Designing a minibinder for a Bordetella DUF3806 protein

The target is a DUF3806 domain-containing protein from Bordetella.

Target sequence: MERKLPYPPTPEHAPDLAAVVVNVVKNIEDVTLDYSPASLQVIDRLIQDFHAAGNAASAVGNTVFLFGCYAGEVMVRHLHGRWHHADQSPIGAFDPSGNIPLVVQLPSGGWYNPIAKAFKELENGAEDSLTFFYQVVAAQSGQTEPLRARRVKD

Starting binder sequence: SEEEEDEEAAEAIRERIEELLEELSEARRSGDKEAFEKTFRFLLYAVFELRAYKPEEGERYLALLKAIYRRTRVLGALLE

Here is the predicted structure of the unmutated complex.
Amino acid sequence: MERKLPYPPTPEHAPDLAAVVVNVVKNIEDVTLDYSPASLQVIDRLIQDFHAAGNAASAVGNTVFLFGCYAGEVMVRHLHGRWHHADQSPIGAFDPSGNIPLVVQLPSGGWYNPIAKAFKELENGAEDSLTFFYQVVAAQSGQTEPLRARRVKD
Amino acid sequence: SEEEEDEEAAEAIRERIEELLEELSEARRSGDKEAFEKTFRFLLYAVFELRAYKPEEGERYLALLKAIYRRTRVLGALLE
């Protein structure tokens, strides 16, 4: 079943889906989202509120999908990512639900699924925040090697 | 069919809206302004989701929510 979205969930229209979030959040929350990485804290707060209130994906799934598109567009703009159909990724950019059609690839070659992460935050709360997800991805995109041995204390 | 899938999605959303309307009434009755505002915002999100499947029904709910918000703001101002 395809979600009823204002635009098709394609790489071409993913930025349009993110822009819907800016309009909706401005109208409902009176907050202006600016696509900055810090603005993800607003999205996290909203998803965490849905989680705490017991909202299921069946009732808010389109909204959470759109919040994931917004997070992905932040990655596109600030980490130089590109939207892709999920079936173009070499490993399907992990998605336990199996029905997320869009992913982001970074110049490093890494594949990421901000939409699936948004649904994990809906299910699990703050431990799966989009802000933390973004911070980890940003750190990885600035490095081509693991960071596990960069600091040693005696 | 598409119509059957749309009705199934709409029913799930409608059930959540009705739950939220009950929570809204409870928050209003208890005077919990923070809970009222939060529940009202959840209703707005749910109504926008319903509009994707049932535009006319969604518009009717939106009109209801606008009337509730306006009435509550007026009443709150008179009581303060």

All structures and effects on binding here are computed, so they are plausible estimates rather than measurements.

Trial 1. What does p.Arg41Trp + p.Phe42Thr do to the starting binder? Prediction: The pair is expected to hurt binding badly. On the binder's second helix, Arg41 lies against target Ile28 and forms a salt bridge with target Glu29, while its neighbour Phe42 rests on target Asp49, Phe50 and Ala53. The variant gives up both the charge at 41 and the ring at 42, and cannot be placed reliably on the target. The two effects cannot be separated, and the starting design remains the current lead.

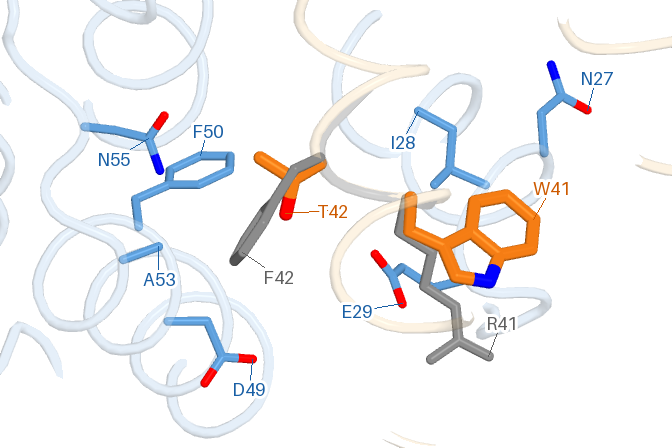
The p.Arg41Trp + p.Phe42Thr variant is laid onto the earlier pose near target Ile28, Glu29 and Phe50, with old side chains gray, new ones orange and target residues blue. Throughout, dashed lines are the polar contacts of just the one model drawn; only those that persist from model to model count as bonds in the text.

Trial 2. How does the binder fare with p.Phe42Tyr? Prediction: This replacement is predicted to impair binding. Tyrosine keeps the ring that meets target Asp49, Phe50 and Ala53 and adds only a hydroxyl, yet the binder's position becomes uncertain. The site may have little room for an extra polar group. The binder keeps Phe42.

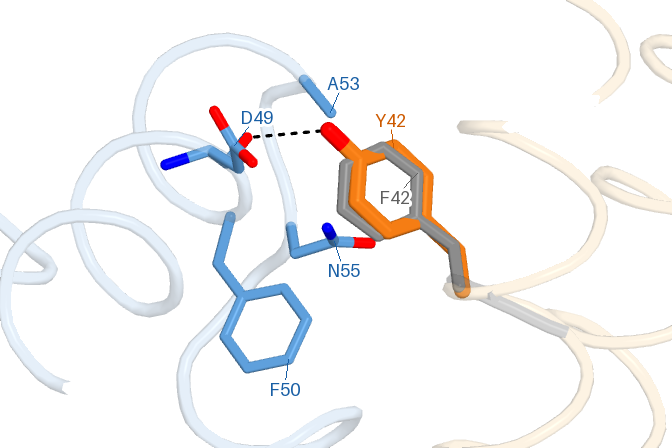
Replacement p.Phe42Tyr is shown with target Asp49, Phe50, Ala53 and Asn55.

Trial 3. What follows from p.Arg41Asn? Prediction: Binding is expected to stay about the same. Binder Asn41 still touches target Ile28, and a hydrogen bond to target Glu29 takes the place of the salt bridge. Binder Phe48 also gains contact with target Val20. A neutral polar side chain thus seems able to stand in for the positive charge, but the replacement is not carried forward.

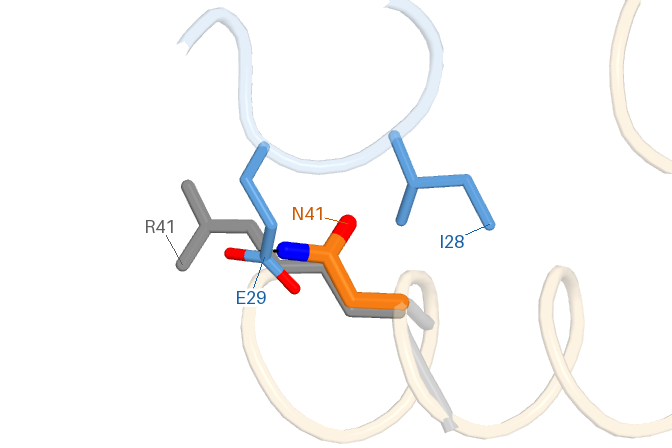
Replacement p.Arg41Asn appears beside target Ile28 and Glu29.

Trial 4. What is the effect of p.Asp6Glu + p.Tyr45Phe? Prediction: Together they are predicted to impair binding severely. In the current lead, Asp6 on the first helix forms a salt bridge with target Lys4. Binder Tyr45, on the second, sits among target Val24, Ile28, Glu29, Phe50 and Thr63 and hydrogen-bonds to that glutamate. The variant has no dependable bound arrangement. Loss of the tyrosine hydroxyl is a plausible cause, although the longer acid at binder position 6 may contribute. Neither replacement is kept.

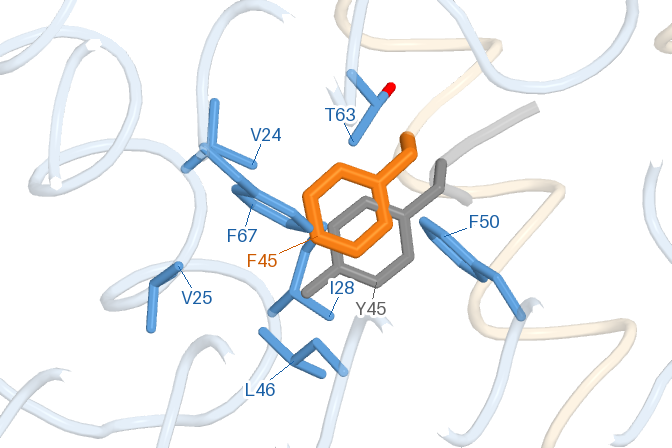
Replacement p.Tyr45Phe is drawn among target residues including Val24, Ile28, Phe50 and Thr63.

Trial 5. What happens with p.Tyr45Lys? Prediction: Lysine is expected to hurt binding greatly. Where binder Tyr45 presents a broad ring to target Val24, Ile28 and Phe50, the variant finds no convincing fit. Lysine could in principle pair with target Glu29, but a thin, charged chain probably fills this largely nonpolar site poorly. The current lead is unchanged.

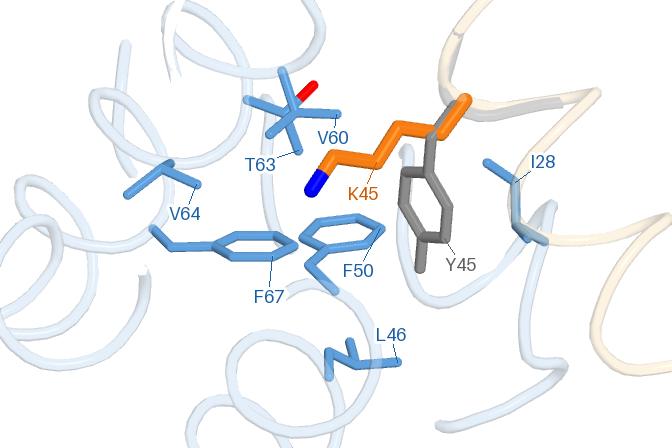
The p.Tyr45Lys variant is overlaid on the earlier pose near target Ile28, Leu46, Phe50 and Phe67.

Trial 6. How does p.Phe42Ser affect the design? Prediction: It is predicted to impair binding. Serine makes no lasting contact with the target, presumably being too short to reach the surface that phenylalanine covers at target Asp49, Phe50 and Ala53. Elsewhere, binder Tyr45 picks up target Leu46, and binder Glu2 comes close to the target's own Glu2, a potentially repulsive pairing. The replacement is dropped.

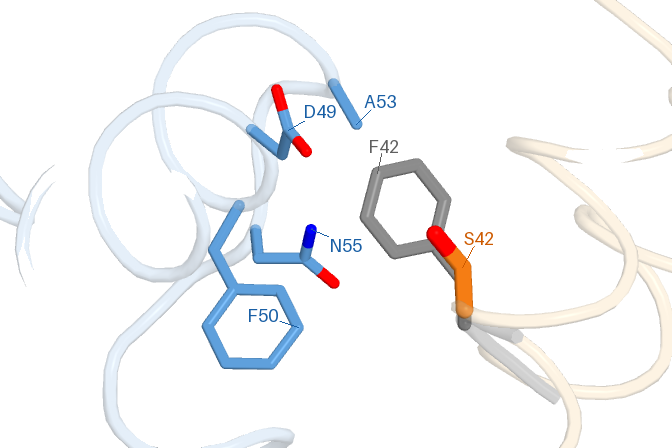
Replacement p.Phe42Ser is seen with target Asp49, Phe50, Ala53 and Asn55.

Trial 7. What comes of p.Phe42Trp? Prediction: Tryptophan is expected to hurt binding. The phenylalanine's fit against target Asp49, Phe50 and Ala53 gives way to a complex too uncertain to interpret. Taken with tyrosine and serine, this suggests that size and shape matter here and that being aromatic is not enough. Binder Phe42 stays.

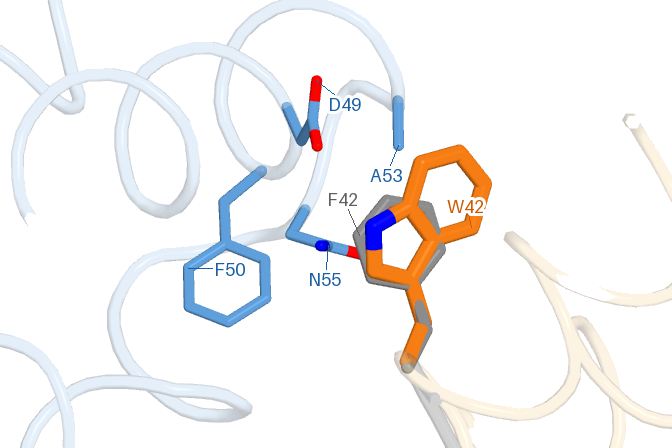
Target Asp49, Phe50, Ala53 and Asn55 are drawn around p.Phe42Trp.

Trial 8. What does p.Phe42Lys do? Prediction: The replacement is predicted to impair binding sharply. Although binder Phe42 touches the acidic target Asp49, a positive charge in its place yields no reliable complex. The ring's nonpolar contact with target Phe50 and Ala53 is probably worth more than any charge pairing lysine could offer. The starting design is still the current lead.

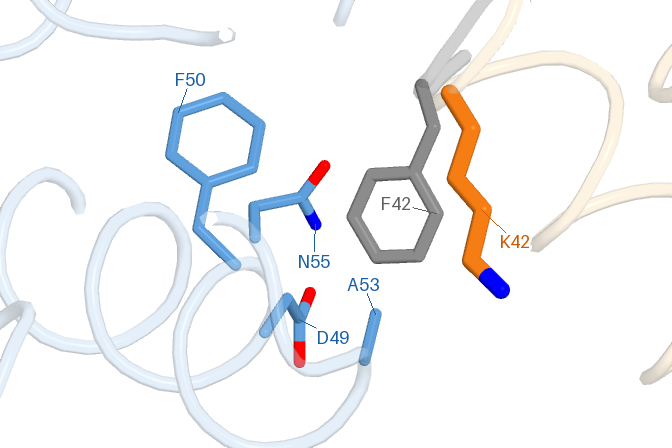
Replacement p.Phe42Lys is shown near target Asp49, Phe50, Ala53 and Asn55.

Trial 9. How does the design respond to p.Ala46Leu + p.Leu78Asn? Prediction: The pair is predicted to improve binding. Binder Ala46 on the second helix has no consistent target contact, whereas leucine reaches target Ala59. Binder position 78, in a loop, has no stable contact before or after. Binder Lys38 now also leans on target Asp49, binder Tyr45 trades target Thr63 for target Leu46, and binder Glu5 approaches the like-charged target Glu2. The added nonpolar contact at binder position 46 is a plausible explanation, but neither replacement is tested alone. Both enter the current lead.

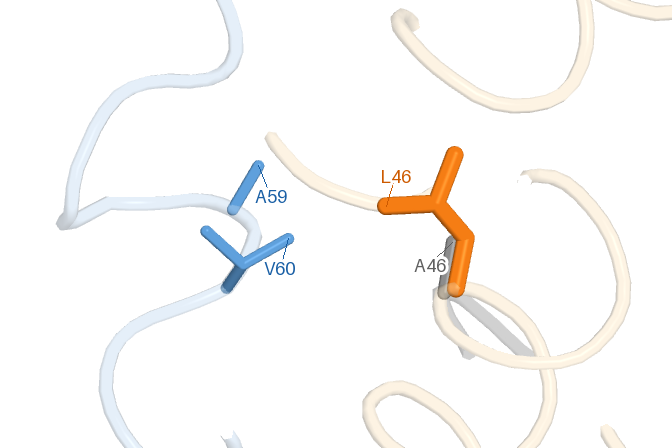
Replacement p.Ala46Leu appears with target Ala59 and Val60.

Trial 10. What is the result of p.Tyr45Glu? Prediction: Glutamate is expected to hurt binding severely. In the current lead, Tyr45 contacts target Val24, Ile28, Leu46 and Phe50 and hydrogen-bonds to target Glu29. No trustworthy placement emerges for the variant. Removing the ring and putting a negative charge among nonpolar residues, next to another acid, are both likely to be costly. The binder retains Tyr45.

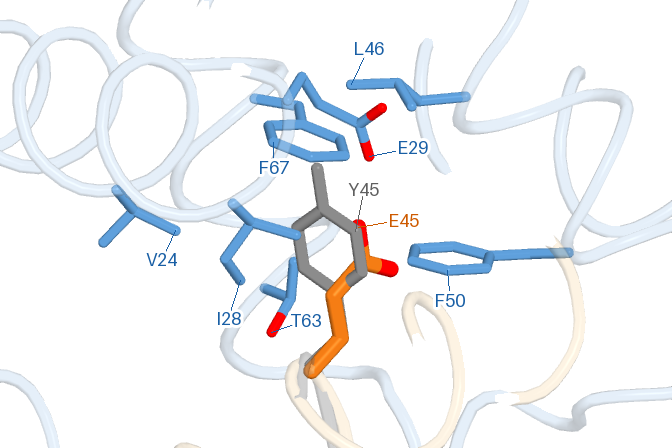
The p.Tyr45Glu variant is laid onto the earlier pose near target Val24, Ile28, Glu29 and Phe50.

Trial 11. What changes with p.Lys38Glu? Prediction: This charge reversal is predicted to impair binding greatly. Lys38, on the binder's second helix, lies against target Asp49 and forms a salt bridge with it. Glutamate holds no steady contact, and the binder shifts on the target. Binder Glu5 moves clear of target Glu2, but that apparently does little to offset turning an attraction into a possible repulsion. The replacement is discarded.

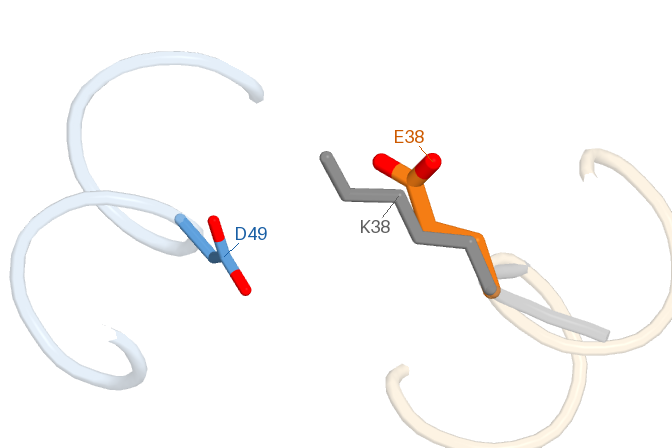
Replacement p.Lys38Glu is shown with target Asp49.

Trial 12. How does p.Ile13His fare? Prediction: Histidine is expected to hurt binding. Ile13, on the binder's first helix, only grazes target Ser58 and Ala59. Histidine rests on that alanine and hydrogen-bonds to its backbone, while binder Tyr45 regains target Thr63. These added contacts do not explain the outcome. The current lead keeps Ile13.

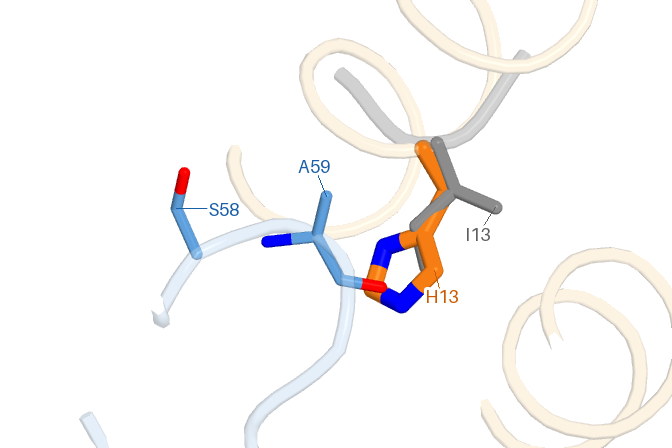
Target Ser58 and Ala59 are drawn beside p.Ile13His.

Trial 13. What happens with p.Ala12Pro? Prediction: Proline is expected to help binding. Binder Ala12 makes no persistent target contact, but proline settles against target Ser58, and binder Glu5 is no longer close to target Glu2. Proline often disrupts helices, yet at this point in the first helix its compact ring may supply useful contact or adjust the backbone enough to separate the two acids. The replacement joins the current lead.

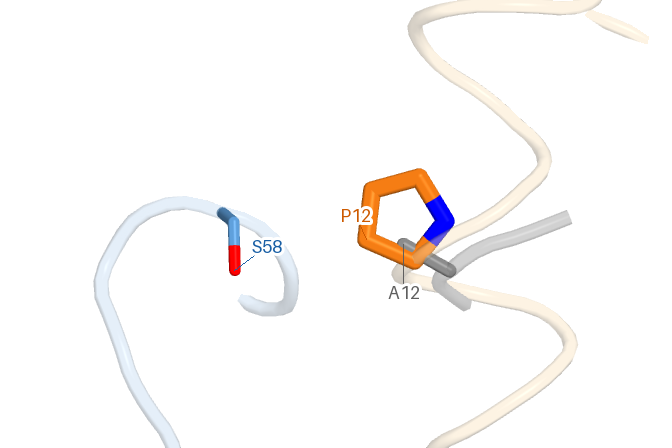
Replacement p.Ala12Pro is seen next to target Ser58.

Trial 14. What is the effect of p.Glu49Ala? Prediction: The replacement is predicted to improve binding. Glu49, on the binder's second helix, touches target Ala59, Val60 and Asn62, and hydrogen-bonds to the target backbone at Gly61, Asn62 and Thr63 and to the Thr63 side chain. Alanine merely brushes target Asn62 and Thr63. Meanwhile binder Tyr45 gains target Phe67, and binder Phe48 loses target Leu66. The contacts alone do not account for the gain, but stripping water from a charged glutamate may cost more than its hydrogen bonds repay. Ala49 becomes part of the current lead.

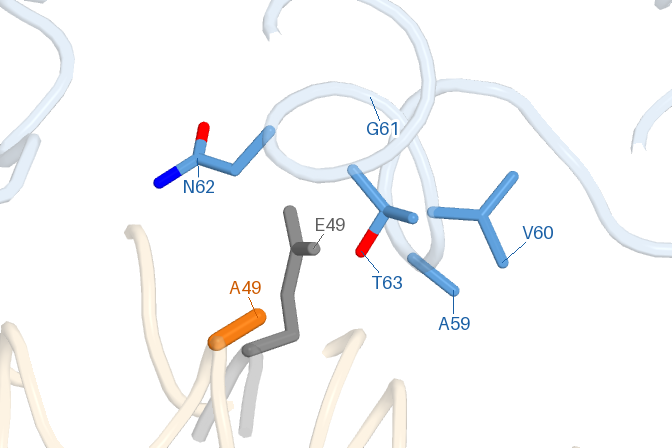
Replacement p.Glu49Ala is shown along the target stretch from Ala59 to Thr63.

Trial 15. What follows from p.Glu8Lys? Prediction: Little change in binding is expected. Glu8, on the binder's first helix, has only a glancing contact with target Met1, and lysine has no regular partner on the target. The position seems too peripheral for its charge to matter much. The current lead stays as it is.

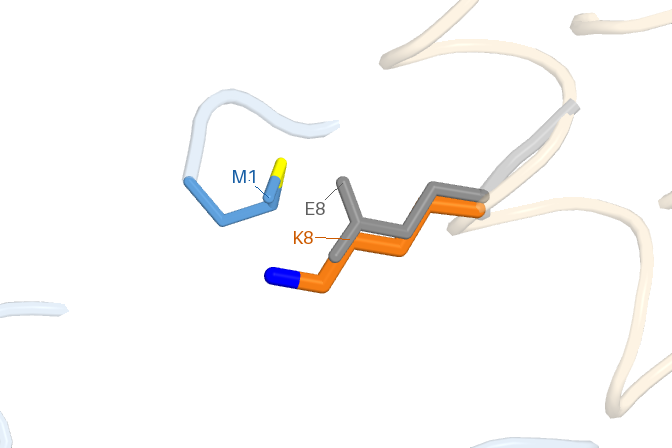
Replacement p.Glu8Lys appears with target Met1.

Trial 16. What does p.Ser30Ala + p.Leu43Ala do? Prediction: The pair is predicted to leave binding essentially unchanged. Neither binder position, 30 on the first helix or 43 on the second, steadily engages the target before or after. Nearby, binder Phe42 exchanges target Asp49 for target Asn55 and Val60, and binder Arg41 adds close contact with target Glu29. Binder Arg16 loses its hydrogen bond to the backbone of target Ala53, and binder Leu46 leaves target Ala59. These gains and losses may roughly cancel, and neither replacement is kept.

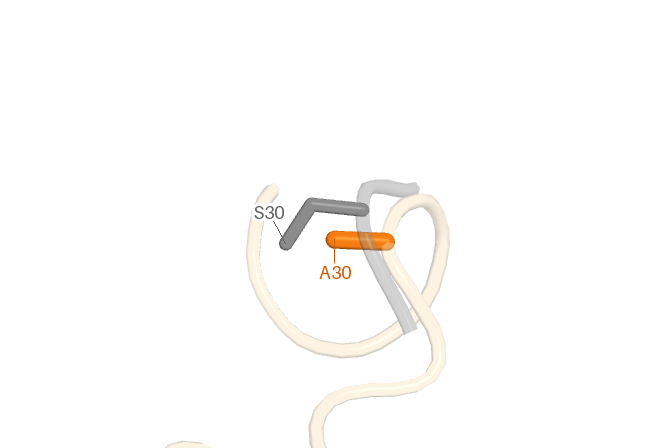
Replacement p.Ser30Ala is shown with no target residue near enough to draw.

Trial 17. How does the binder fare with p.Tyr45Arg? Prediction: Arginine is expected to hurt binding badly. The current lead's Tyr45 is surrounded by target Val24, Ile28, Glu29, Phe50, Thr63 and Phe67, whereas the variant cannot be positioned with confidence. Arginine can donate hydrogen bonds, but like lysine and glutamate it probably cannot substitute for a neutral aromatic ring in this pocket. The replacement is not adopted.

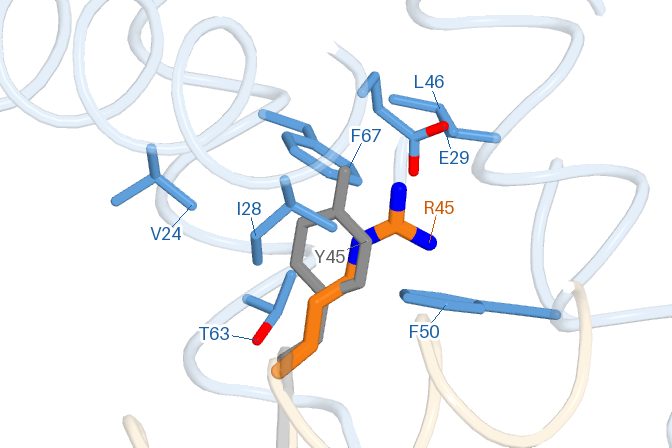
The p.Tyr45Arg variant is overlaid on the earlier pose near target Ile28, Glu29, Phe50 and Phe67.

The best design overall carries p.Ala12Pro + p.Ala46Leu + p.Glu49Ala + p.Leu78Asn. Together these are predicted to improve binding greatly over the start, and the interface is modelled with confidence.

Final binder sequence: SEEEEDEEAAEPIRERIEELLEELSEARRSGDKEAFEKTFRFLLYLVFALRAYKPEEGERYLALLKAIYRRTRVLGANLE

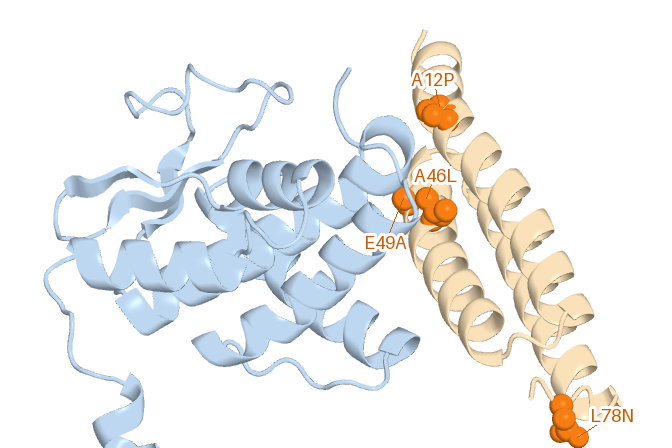
The whole final complex shows the target in pale blue and the binder in pale orange, with side chains that differ from the start as orange spheres.

What does this target want from a binder? The predictions favor a helix carrying Tyr45, Phe42 and Lys38. The tyrosine fills the site formed by target Val24, Ile28, Phe50, Thr63 and Phe67 while hydrogen-bonding to target Glu29. The phenylalanine covers target Phe50 and Ala53, and the lysine pairs with target Asp49. At binder position 41, either arginine or asparagine can serve target Ile28 and Glu29.

Around this core, the predictions favor a small, uncharged alanine at binder position 49 and a proline at 12, against target Ser58. Leucine at binder position 46 meets target Ala59, although its predicted benefit is seen only together with binder Asn78. The final model also pairs binder Glu2 and Asp6 with target Lys4, and hydrogen-bonds binder Arg16 and Tyr53 to target Asn55 and Asn62 respectively, but no trial isolates their worth.

The predictions argue against a charge at binder position 45, an acid at 38, histidine at 13, and larger, smaller or more polar substitutes for the phenylalanine at 42. They also caution against adding hydrogen bonds for their own sake: along the target backbone from Ala59 to Thr63, they favor lightly touching nonpolar side chains at binder positions 13 and 49 over the polar ones that bond there.